Engineer: The target is a GIY-YIG catalytic domain-containing protein: MTINELTPKPTVKLQFKLVSFKTVPQENGCYILTTFDNTILYIGLATNLNKRFKQHLDNPEKTNPTSEGKAIWFYFTTFDPRNLQKLERTWLNQFSDKHGRLPILNKVNSPIG

The starting antibody Fv, numbered sequentially along each chain, is: VH: QVQLQESGPGLVKPSETLSLTCTVSGFSVDDYSLHWVRQAPGKGLEWLGVIYSEGETRYNTPFTSRLTISVDTSKNQFSLKLSSVTAADTAVYYCARQFLRAFDHWGQGTLVTVSS VL: EIVLTQSPDFQSVTPKEKVTITCRASQSVESYLHWYQQKPDQSPKLLIKHATELVSGIPSRFSGSGSGTDFTLTINSLEAEDAATYYCQQSNRYPYTFGQGTKLEIK

Predicted starting complex, target first:
Amino acid sequence: MTINELTPKPTVKLQFKLVSFKTVPQENGCYILTTFDNTILYIGLATNLNKRFKQHLDNPEKTNPTSEGKAIWFYFTTFDPRNLQKLERTWLNQFSDKHGRLPILNKVNSPIG
Amino acid sequence: QVQLQESGPGLVKPSETLSLTCTVSGFSVDDYSLHWVRQAPGKGLEWLGVIYSEGETRYNTPFTSRLTISVDTSKNQFSLKLSSVTAADTAVYYCARQFLRAFDHWGQGTLVTVSS
Amino acid sequence: EIVLTQSPDFQSVTPKEKVTITCRASQSVESYLHWYQQKPDQSPKLLIKHATELVSGIPSRFSGSGSGTDFTLTINSLEAEDAATYYCQQSNRYPYTFGQGTKLEIK
Repeated sequence: MTINELTPKPTVKLQFKLVSFKTVPQENGCYILTTFDNTILYIGLATNLNKRFKQHLDNPEKTNPTSEGKAIWFYFTTFDPRNLQKLERTWLNQFSDKHGRLPILNKVNSPIG
Repeated sequence: QVQLQESGPGLVKPSETLSLTCTVSGFSVDDYSLHWVRQAPGKGLEWLGVIYSEGETRYNTPFTSRLTISVDTSKNQFSLKLSSVTAADTAVYYCARQFLRAFDHWGQGTLVTVSS
Repeated sequence: EIVLTQSPDFQSVTPKEKVTITCRASQSVESYLHWYQQKPDQSPKLLIKHATELVSGIPSRFSGSGSGTDFTLTINSLEAEDAATYYCQQSNRYPYTFGQGTKLEIK
């Protein structure tokens, strides 16, 4: 499943690299990590997109290659904080309806570790 | 102004649990991944594990059955518990903050001696 | 697990001379290789991050180079205060690992 198949689509695209971290806003939103060709690897929400971006960059398990590719793009949209979970669930459900699973970097059951 | 400081007992008996707390200031524990690193006397540095703000952890392989790292956001602290200690666990224990993959700030370290 | 091997283990150097310390990774760590200085009874101090980036407040006599598996820390015109143990560290994958250290003494 690719980013172009999501409804609604995220509004901003950035490189998932150290150089982008100052460009990511300190705002509420939902975001997606994709490969270069826009295959979805991770879907999430954040009360602070900038903090979450840095946390993912600091986690080698989010930056290292997977069997489906490596995270290259950070797509996001700022969104009403009261509805972050609804948007995230909408995207996760669209992915799950097509693939019968979560994205490869999302965990099936509660927090990793 | 960023500061980390380790605290806890300096002496622990064999087979008991080593328990340490890192108190941070100048930043929130939920803004960074937070790590424990130790150094046996006269030896090199050994990475123990990490905790993320959501409570996700990763532990170095030898410690997966004995190590617990936890965070208390209300106190701006994170903690280490290492069970079933032996003399091999005698070391200086450091807490460290990761920023953009590097440990940019370290605590002063606290020596923990495991002895009868 | 990625093993980092530093060379030399120990070096005694005259002030004002150039010092080169190497770190070799058993597999690629890309640019996720960092250098720390540790003086006796002190915590480690970050000198170089991401292989080549000098940390703010660190003297310009320190520099780093390399990528992938072969990395170098260089100290130009060594000063007495640079007597310390130097460690490389990789953060490319868990578990994070450190080199065994290089102890640097001043003649």

Analyst: All structures and binding effects here are computed, and none is measured.

Engineer: The first mutant has heavy-chain asparagine in place of Gln98 and lysine in place of Phe99. What happens?

Analyst: Gln98 hydrogen-bonds to the backbone of target Asp58, and Phe99 rests on target Phe21. Predicted binding is weaker. Both replacements only graze Asp58, so the lost contacts probably explain it. The start remains the working design.

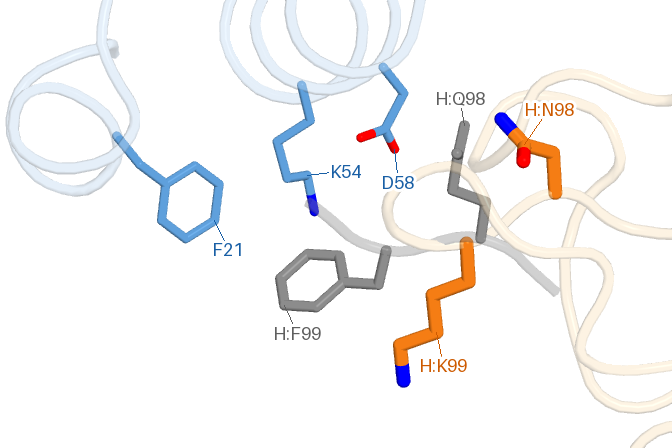
Heavy-chain Asn98 and Lys99 near target Phe21 and Asp58, with old side chains gray, new ones orange and target residues blue. In every panel, a dashed line is a polar contact in that particular model; the discussion ignores those that don't recur across predictions.

Engineer: What about heavy-chain glycine in place of Asp31 and leucine in place of Arg58, with light-chain phenylalanine in place of Tyr94?

Analyst: Asp31 and Arg58 form salt bridges with target Lys51 and Glu61 respectively, while Tyr94 lies against target Pro60 and Glu61. The combination is computed to be unfavorable. Phe94 keeps that packing, but both bridges go, a plausible cost even though heavy-chain Asp30 takes over Lys51.

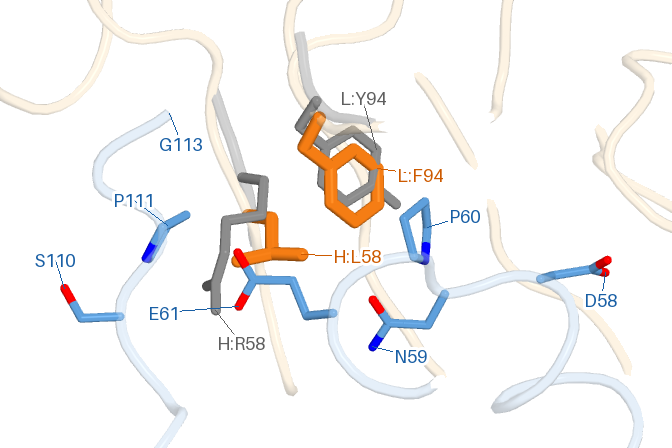
Heavy-chain Leu58 and light-chain Phe94 near target Pro60, Glu61 and Pro111.

Engineer: And heavy-chain asparagine in place of Ser33, with threonine in place of Arg58?

Analyst: Ser33 only brushes target Asp58, while Arg58 contacts target Glu61 and Ile112. The pair is predicted to strengthen binding and enters the working design. Asn33 hydrogen-bonds to the backbone of target Gln55, and Thr58 to Glu61. These neutral bonds may outweigh the lost salt bridge, though neither edit is isolated.

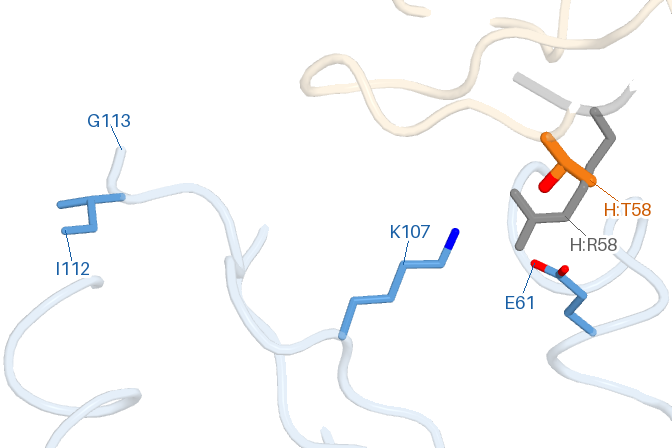
Heavy-chain threonine in place of Arg58, near target Glu61 and Ile112.

Engineer: Next are heavy-chain glutamate in place of Ser53, threonine in place of Gln98 and phenylalanine in place of Leu100.

Analyst: Ser53 skims target Arg52 and Gln55, Gln98 bonds to target Asp58, and Leu100 meets target Leu18 and Asp58. Predicted binding is stronger, and all three carry forward. Glu53 reaches target Arg52 and His56 and pairs with Lys62, Thr98 hydrogen-bonds to Asp58, and Phe100 adds packing against target Phe21, Lys54 and Leu57. An acid plausibly suits the basic patch around Lys62, but the credit belongs to the set.

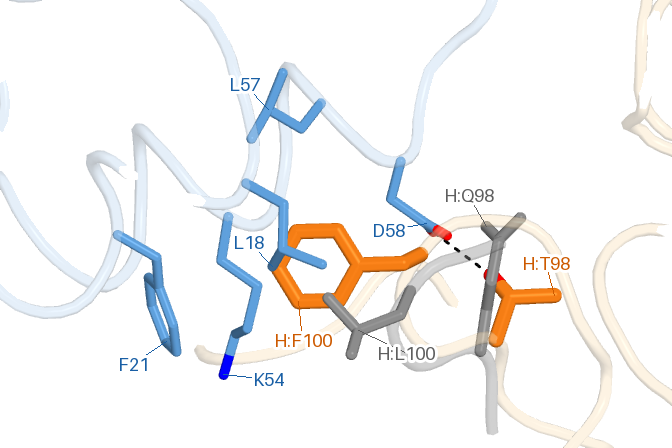
Heavy-chain Thr98 and Phe100 near target Leu18, Phe21 and Asp58.

Engineer: How about heavy-chain glutamate in place of Asn33 and arginine in place of Tyr52?

Analyst: Asn33 hydrogen-bonds to target Gln55 and Asp58, and Tyr52 to target Glu61. This mutant is predicted to be very harmful. Neither replacement makes more than glancing contact. Besides losing bonds, it may suffer from placing an acid near Asp58.

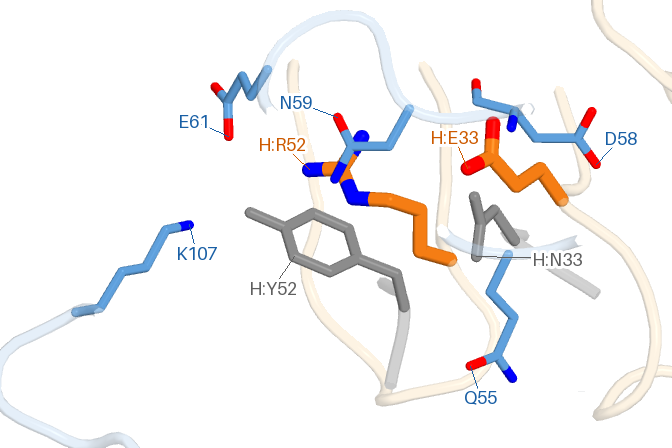
Heavy-chain Glu33 and Arg52 near target Gln55, Asp58 and Asn59.

Engineer: What of heavy-chain phenylalanine in place of Tyr32 and glutamine in place of Glu56?

Analyst: Tyr32 leans on target Lys54, and Glu56 hardly reaches target Lys107 and Val108. The edits are predicted to be harmless but bring no gain, so neither is kept. Phe32 preserves the packing and Gln56 stays peripheral, suggesting that the hydroxyl and charge contribute little in this design.

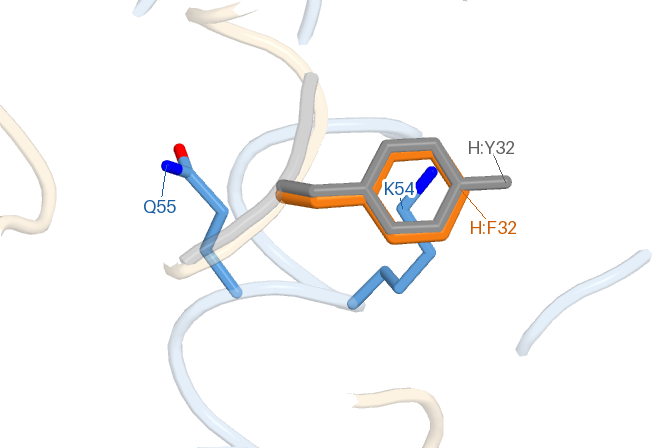
Heavy-chain phenylalanine in place of Tyr32, near target Lys54 and Gln55.

Engineer: Suppose the heavy chain takes serine in place of Asn33, glutamate in place of Thr98 and leucine in place of Phe100.

Analyst: All three hydrogen-bond to target Asp58, Phe100 through its backbone, and Asn33 also holds target Gln55. Predicted binding is much weaker. Ser33 loses the bonds, Leu100 packs only against target Leu18, and Glu98 sits close to Asp58. Repulsion between the acids probably compounds the losses.

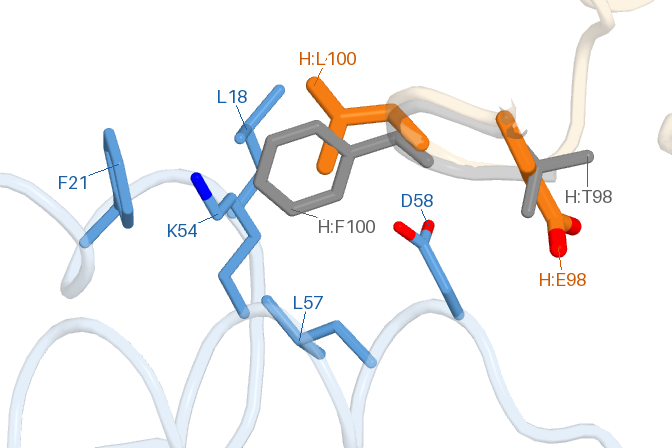
Heavy-chain Glu98 and Leu100 near target Leu18, Phe21 and Asp58.

Engineer: And heavy-chain aspartate in place of Glu56 and glutamate in place of Phe99, with light-chain aspartate in place of Asn92?

Analyst: Glu56 is peripheral, Phe99 now rests on target Lys54, and Asn92 bonds through its backbone to target Asn64. The set is computed to be favorable and joins the working design. Glu99 forms a salt bridge with Lys54, Asp56 settles against target Lys107, and Asp92 keeps the backbone bond. Matching acids to lysines is a likely contributor.

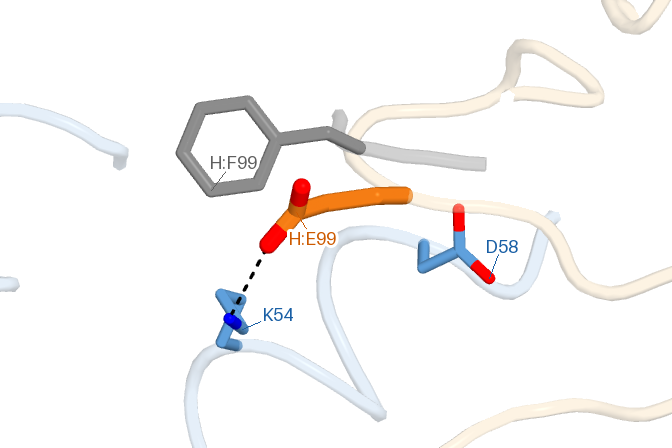
Heavy-chain glutamate in place of Phe99, near target Lys54 and Asp58.

Engineer: What follows from heavy-chain serine in place of Asn33 and proline in place of Glu53?

Analyst: Asn33 bonds to target Gln55 and Asp58, while Glu53 now engages target Tyr42, Arg52, His56 and Lys62. The pair is predicted to weaken binding. Ser33 retains only the Asp58 bond, and Pro53 merely lies against Gln55, so the thinner polar network is probably responsible.

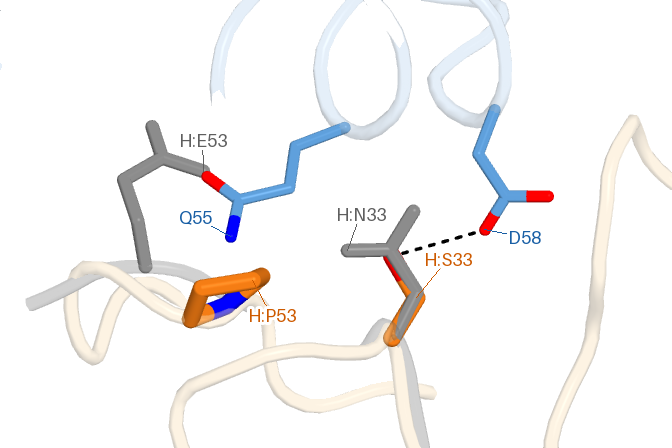
Heavy-chain Ser33 and Pro53 near target Gln55 and Asp58, with the old binder overlaid on the new pose.

Engineer: Consider heavy-chain threonine in place of Glu53 and glutamate in place of Asp56, with light-chain glycine in place of Arg93.

Analyst: Glu53 pairs with target Lys62, Asp56 touches target Lys107, and Arg93 skirts target Pro60 and Asn64. This is predicted to be harmful. Thr53 hydrogen-bonds to target Arg52, Glu56 takes over Lys62, and Gly93 stays marginal. Relocating the salt bridge apparently cannot replace everything Glu53 does.

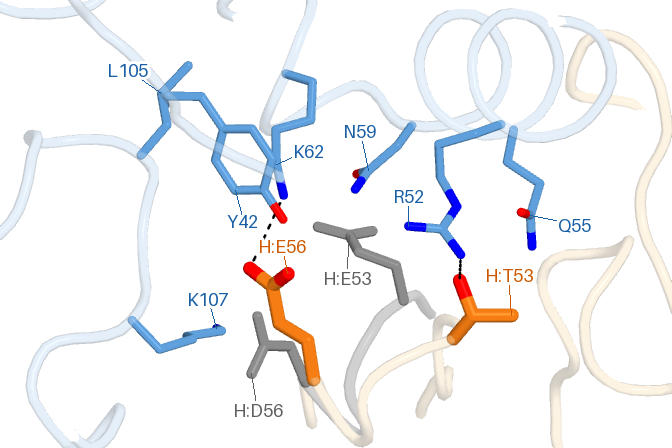
Heavy-chain Thr53 and Glu56 near target Arg52, Lys62 and Lys107.

Engineer: How does heavy-chain aspartate in place of Glu53 fare with tyrosine in place of Arg101?

Analyst: Glu53 occupies the target's Lys62 patch. Arg101 hydrogen-bonds to target Leu57, Asp58 and Thr63 and lies against Pro60. The mutant is computed to be strongly unfavorable. Yet Asp53 keeps the same partners, and Tyr101 keeps the bonds. The Pro60 packing and heavy-chain Phe100's backbone bond disappear, but the contacts do not fully explain so large a drop.

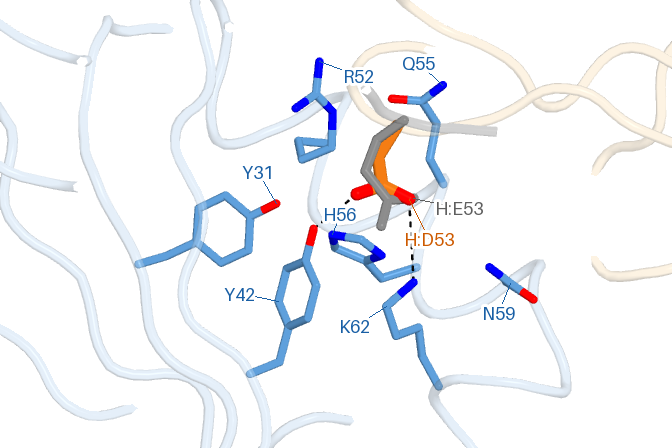
Heavy-chain aspartate in place of Glu53, near target Tyr42, Arg52, His56 and Lys62.

Engineer: What about heavy-chain glutamine in place of Asp30, serine in place of Tyr52 and histidine in place of Arg101?

Analyst: Asp30 makes little contact, Tyr52 engages target Asn59 and Lys107, and Arg101 reaches target Leu57, Asp58, Pro60 and Thr63. Predicted binding is far weaker. Gln30 remains marginal, Ser52 loses the tyrosine's packing and bond, and His101 misses Thr63. The shorter side chains may simply lack reach.

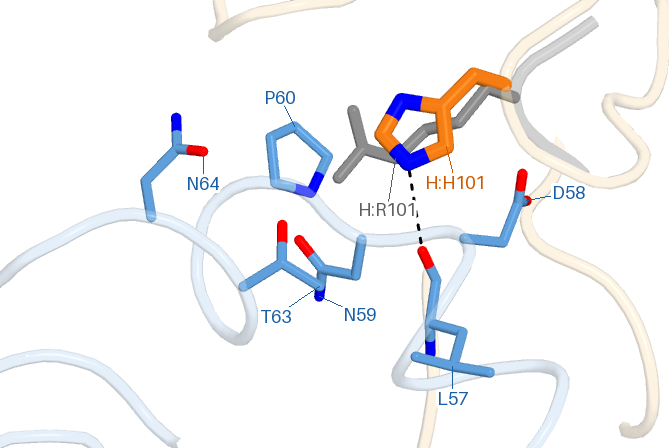
Heavy-chain histidine in place of Arg101, near target Asp58, Pro60 and Thr63.

Engineer: Then heavy-chain glycine in place of Asp31 and lysine in place of Glu99, with light-chain phenylalanine in place of Tyr94?

Analyst: The two acids pair with target Lys51 and Lys54, and Tyr94 now hydrogen-bonds to target Asn59. These edits are predicted to weaken binding greatly. All three interactions vanish, although Phe94 still meets target Pro60. Removing acids and adding a positive charge probably suits these lysines poorly.

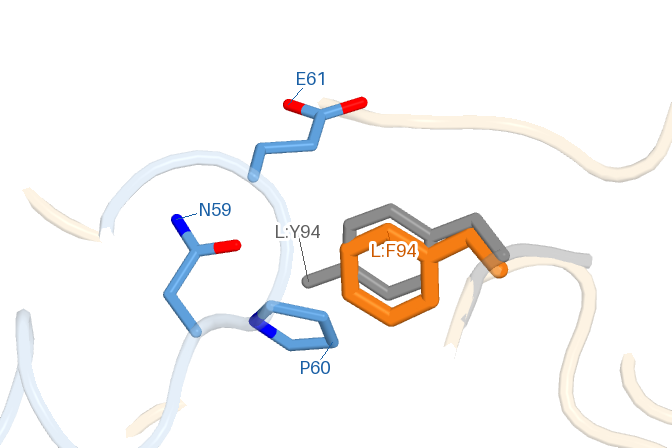
Light-chain phenylalanine in place of Tyr94, near target Asn59, Pro60 and Glu61.

Engineer: And heavy-chain aspartate in place of Phe100, with light-chain threonine in place of Arg93?

Analyst: Phe100 rests against target Leu18 and Lys54, with a backbone bond to Asp58, while Arg93 is peripheral. Predicted binding is essentially unchanged, and the working design stands. Asp100 loses the packing but keeps the bond, and Thr93 stays marginal. The backbone at heavy-chain position 100 may therefore matter more than the ring.

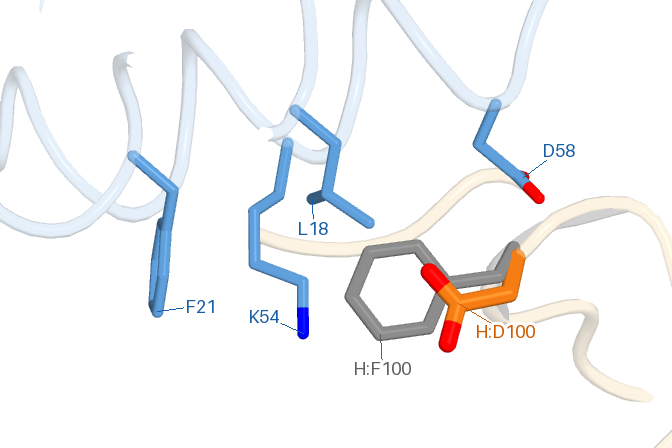
Heavy-chain aspartate in place of Phe100, near target Leu18, Lys54 and Asp58.

Engineer: Take heavy-chain histidine in place of Asn33, tyrosine in place of Glu53 and tryptophan in place of Arg101.

Analyst: Their target partners include Gln55, Lys62 and Thr63 respectively. The trio is predicted to be severely harmful. His33 keeps only its bond to Gln55's backbone while gaining packing, Tyr53 bonds to target Arg52 but loses Lys62, and Trp101 gains target Leu18 but loses Thr63. Aromatic bulk seems a poor substitute for these polar interactions.

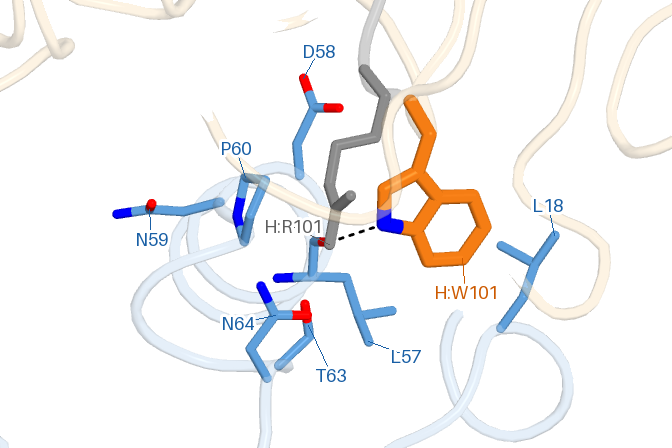
Heavy-chain tryptophan in place of Arg101, near target Leu18, Leu57 and Thr63.

Engineer: What of heavy-chain serine in place of Asp31 and methionine in place of Glu53, with light-chain leucine in place of Tyr96?

Analyst: The acids bridge to target Lys51 and Lys62, and Tyr96 sits against target Pro60. The result is computed to be highly unfavorable. Ser31 and Met53 still touch target Lys51 and Arg52 but cannot form salt bridges, and Leu96 has no lasting contact. Any of these losses could contribute.

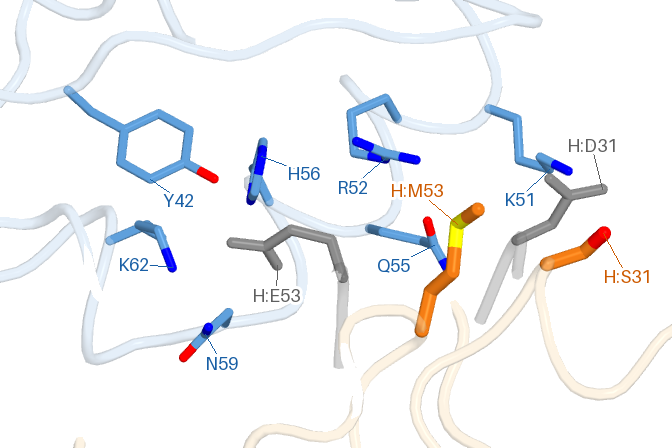
Heavy-chain Ser31 and Met53 near target Lys51, Arg52 and Lys62.

Engineer: How about heavy-chain serine in place of both Asn33 and Glu53, with aspartate in place of Glu99?

Analyst: Asn33 holds target Gln55 and Asp58, while Glu53 and Glu99 pair with target Lys62 and Lys54. Predicted binding is much weaker. Asp99 keeps its bridge, but Ser33 bonds only to Asp58 and Ser53 only to Gln55, making the serines the likelier cause.

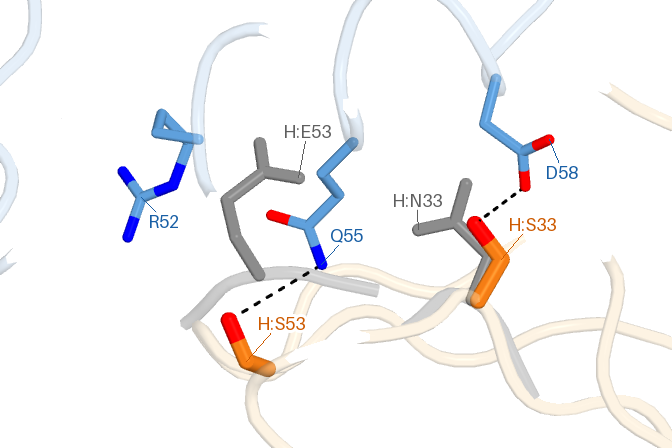
Heavy-chain Ser33 and Ser53 near target Arg52, Gln55 and Asp58, with the old binder overlaid on the new pose.

Engineer: Which design comes out best overall?

Analyst: The working design with heavy-chain Asn33, Glu53, Asp56, Thr58, Thr98, Glu99 and Phe100, plus light-chain Asp92. Its predicted binding is far stronger than the start's, and its interface is modelled with confidence: VH: QVQLQESGPGLVKPSETLSLTCTVSGFSVDDYNLHWVRQAPGKGLEWLGVIYEEGDTTYNTPFTSRLTISVDTSKNQFSLKLSSVTAADTAVYYCARTEFRAFDHWGQGTLVTVSS VL: EIVLTQSPDFQSVTPKEKVTITCRASQSVESYLHWYQQKPDQSPKLLIKHATELVSGIPSRFSGSGSGTDFTLTINSLEAEDAATYYCQQSDRYPYTFGQGTKLEIK

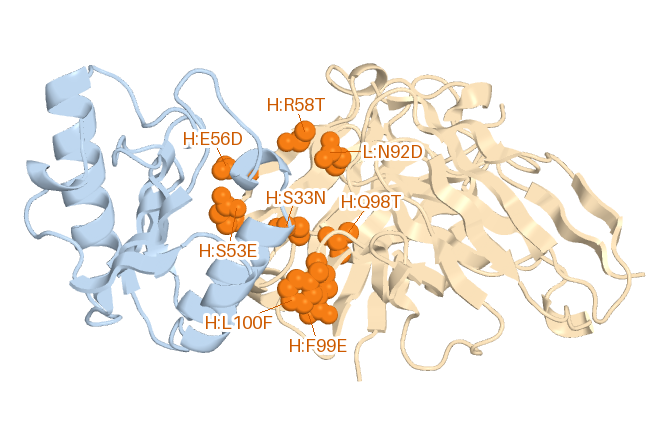
The whole final complex, with the target pale blue, the binder pale orange and side chains that differ from the start as orange spheres.

Engineer: What does this target want from a binder?

Analyst: The predictions favor acids at heavy-chain positions 31, 53 and 99, facing target Lys51, Lys62 and Lys54. Around target Gln55 and Asp58, they favor compact, neutral hydrogen-bonding side chains, namely heavy-chain Asn33 and Thr98. Heavy-chain Arg101 supplies the reach to join target Leu57, Pro60 and Thr63, while heavy-chain Tyr52 and light-chain Tyr94 and Tyr96 cover target Asn59 and Pro60. Heavy-chain position 100 appears more tolerant, with its backbone bond intact.

Because the edits come in groups, these individual roles are inferences. Still, the predictions argue against acids at heavy-chain positions 33 and 98 beside target Asp58, lysine at heavy-chain position 99, and replacing heavy-chain Asn33, Glu53 or Arg101 with either smaller or aromatic side chains.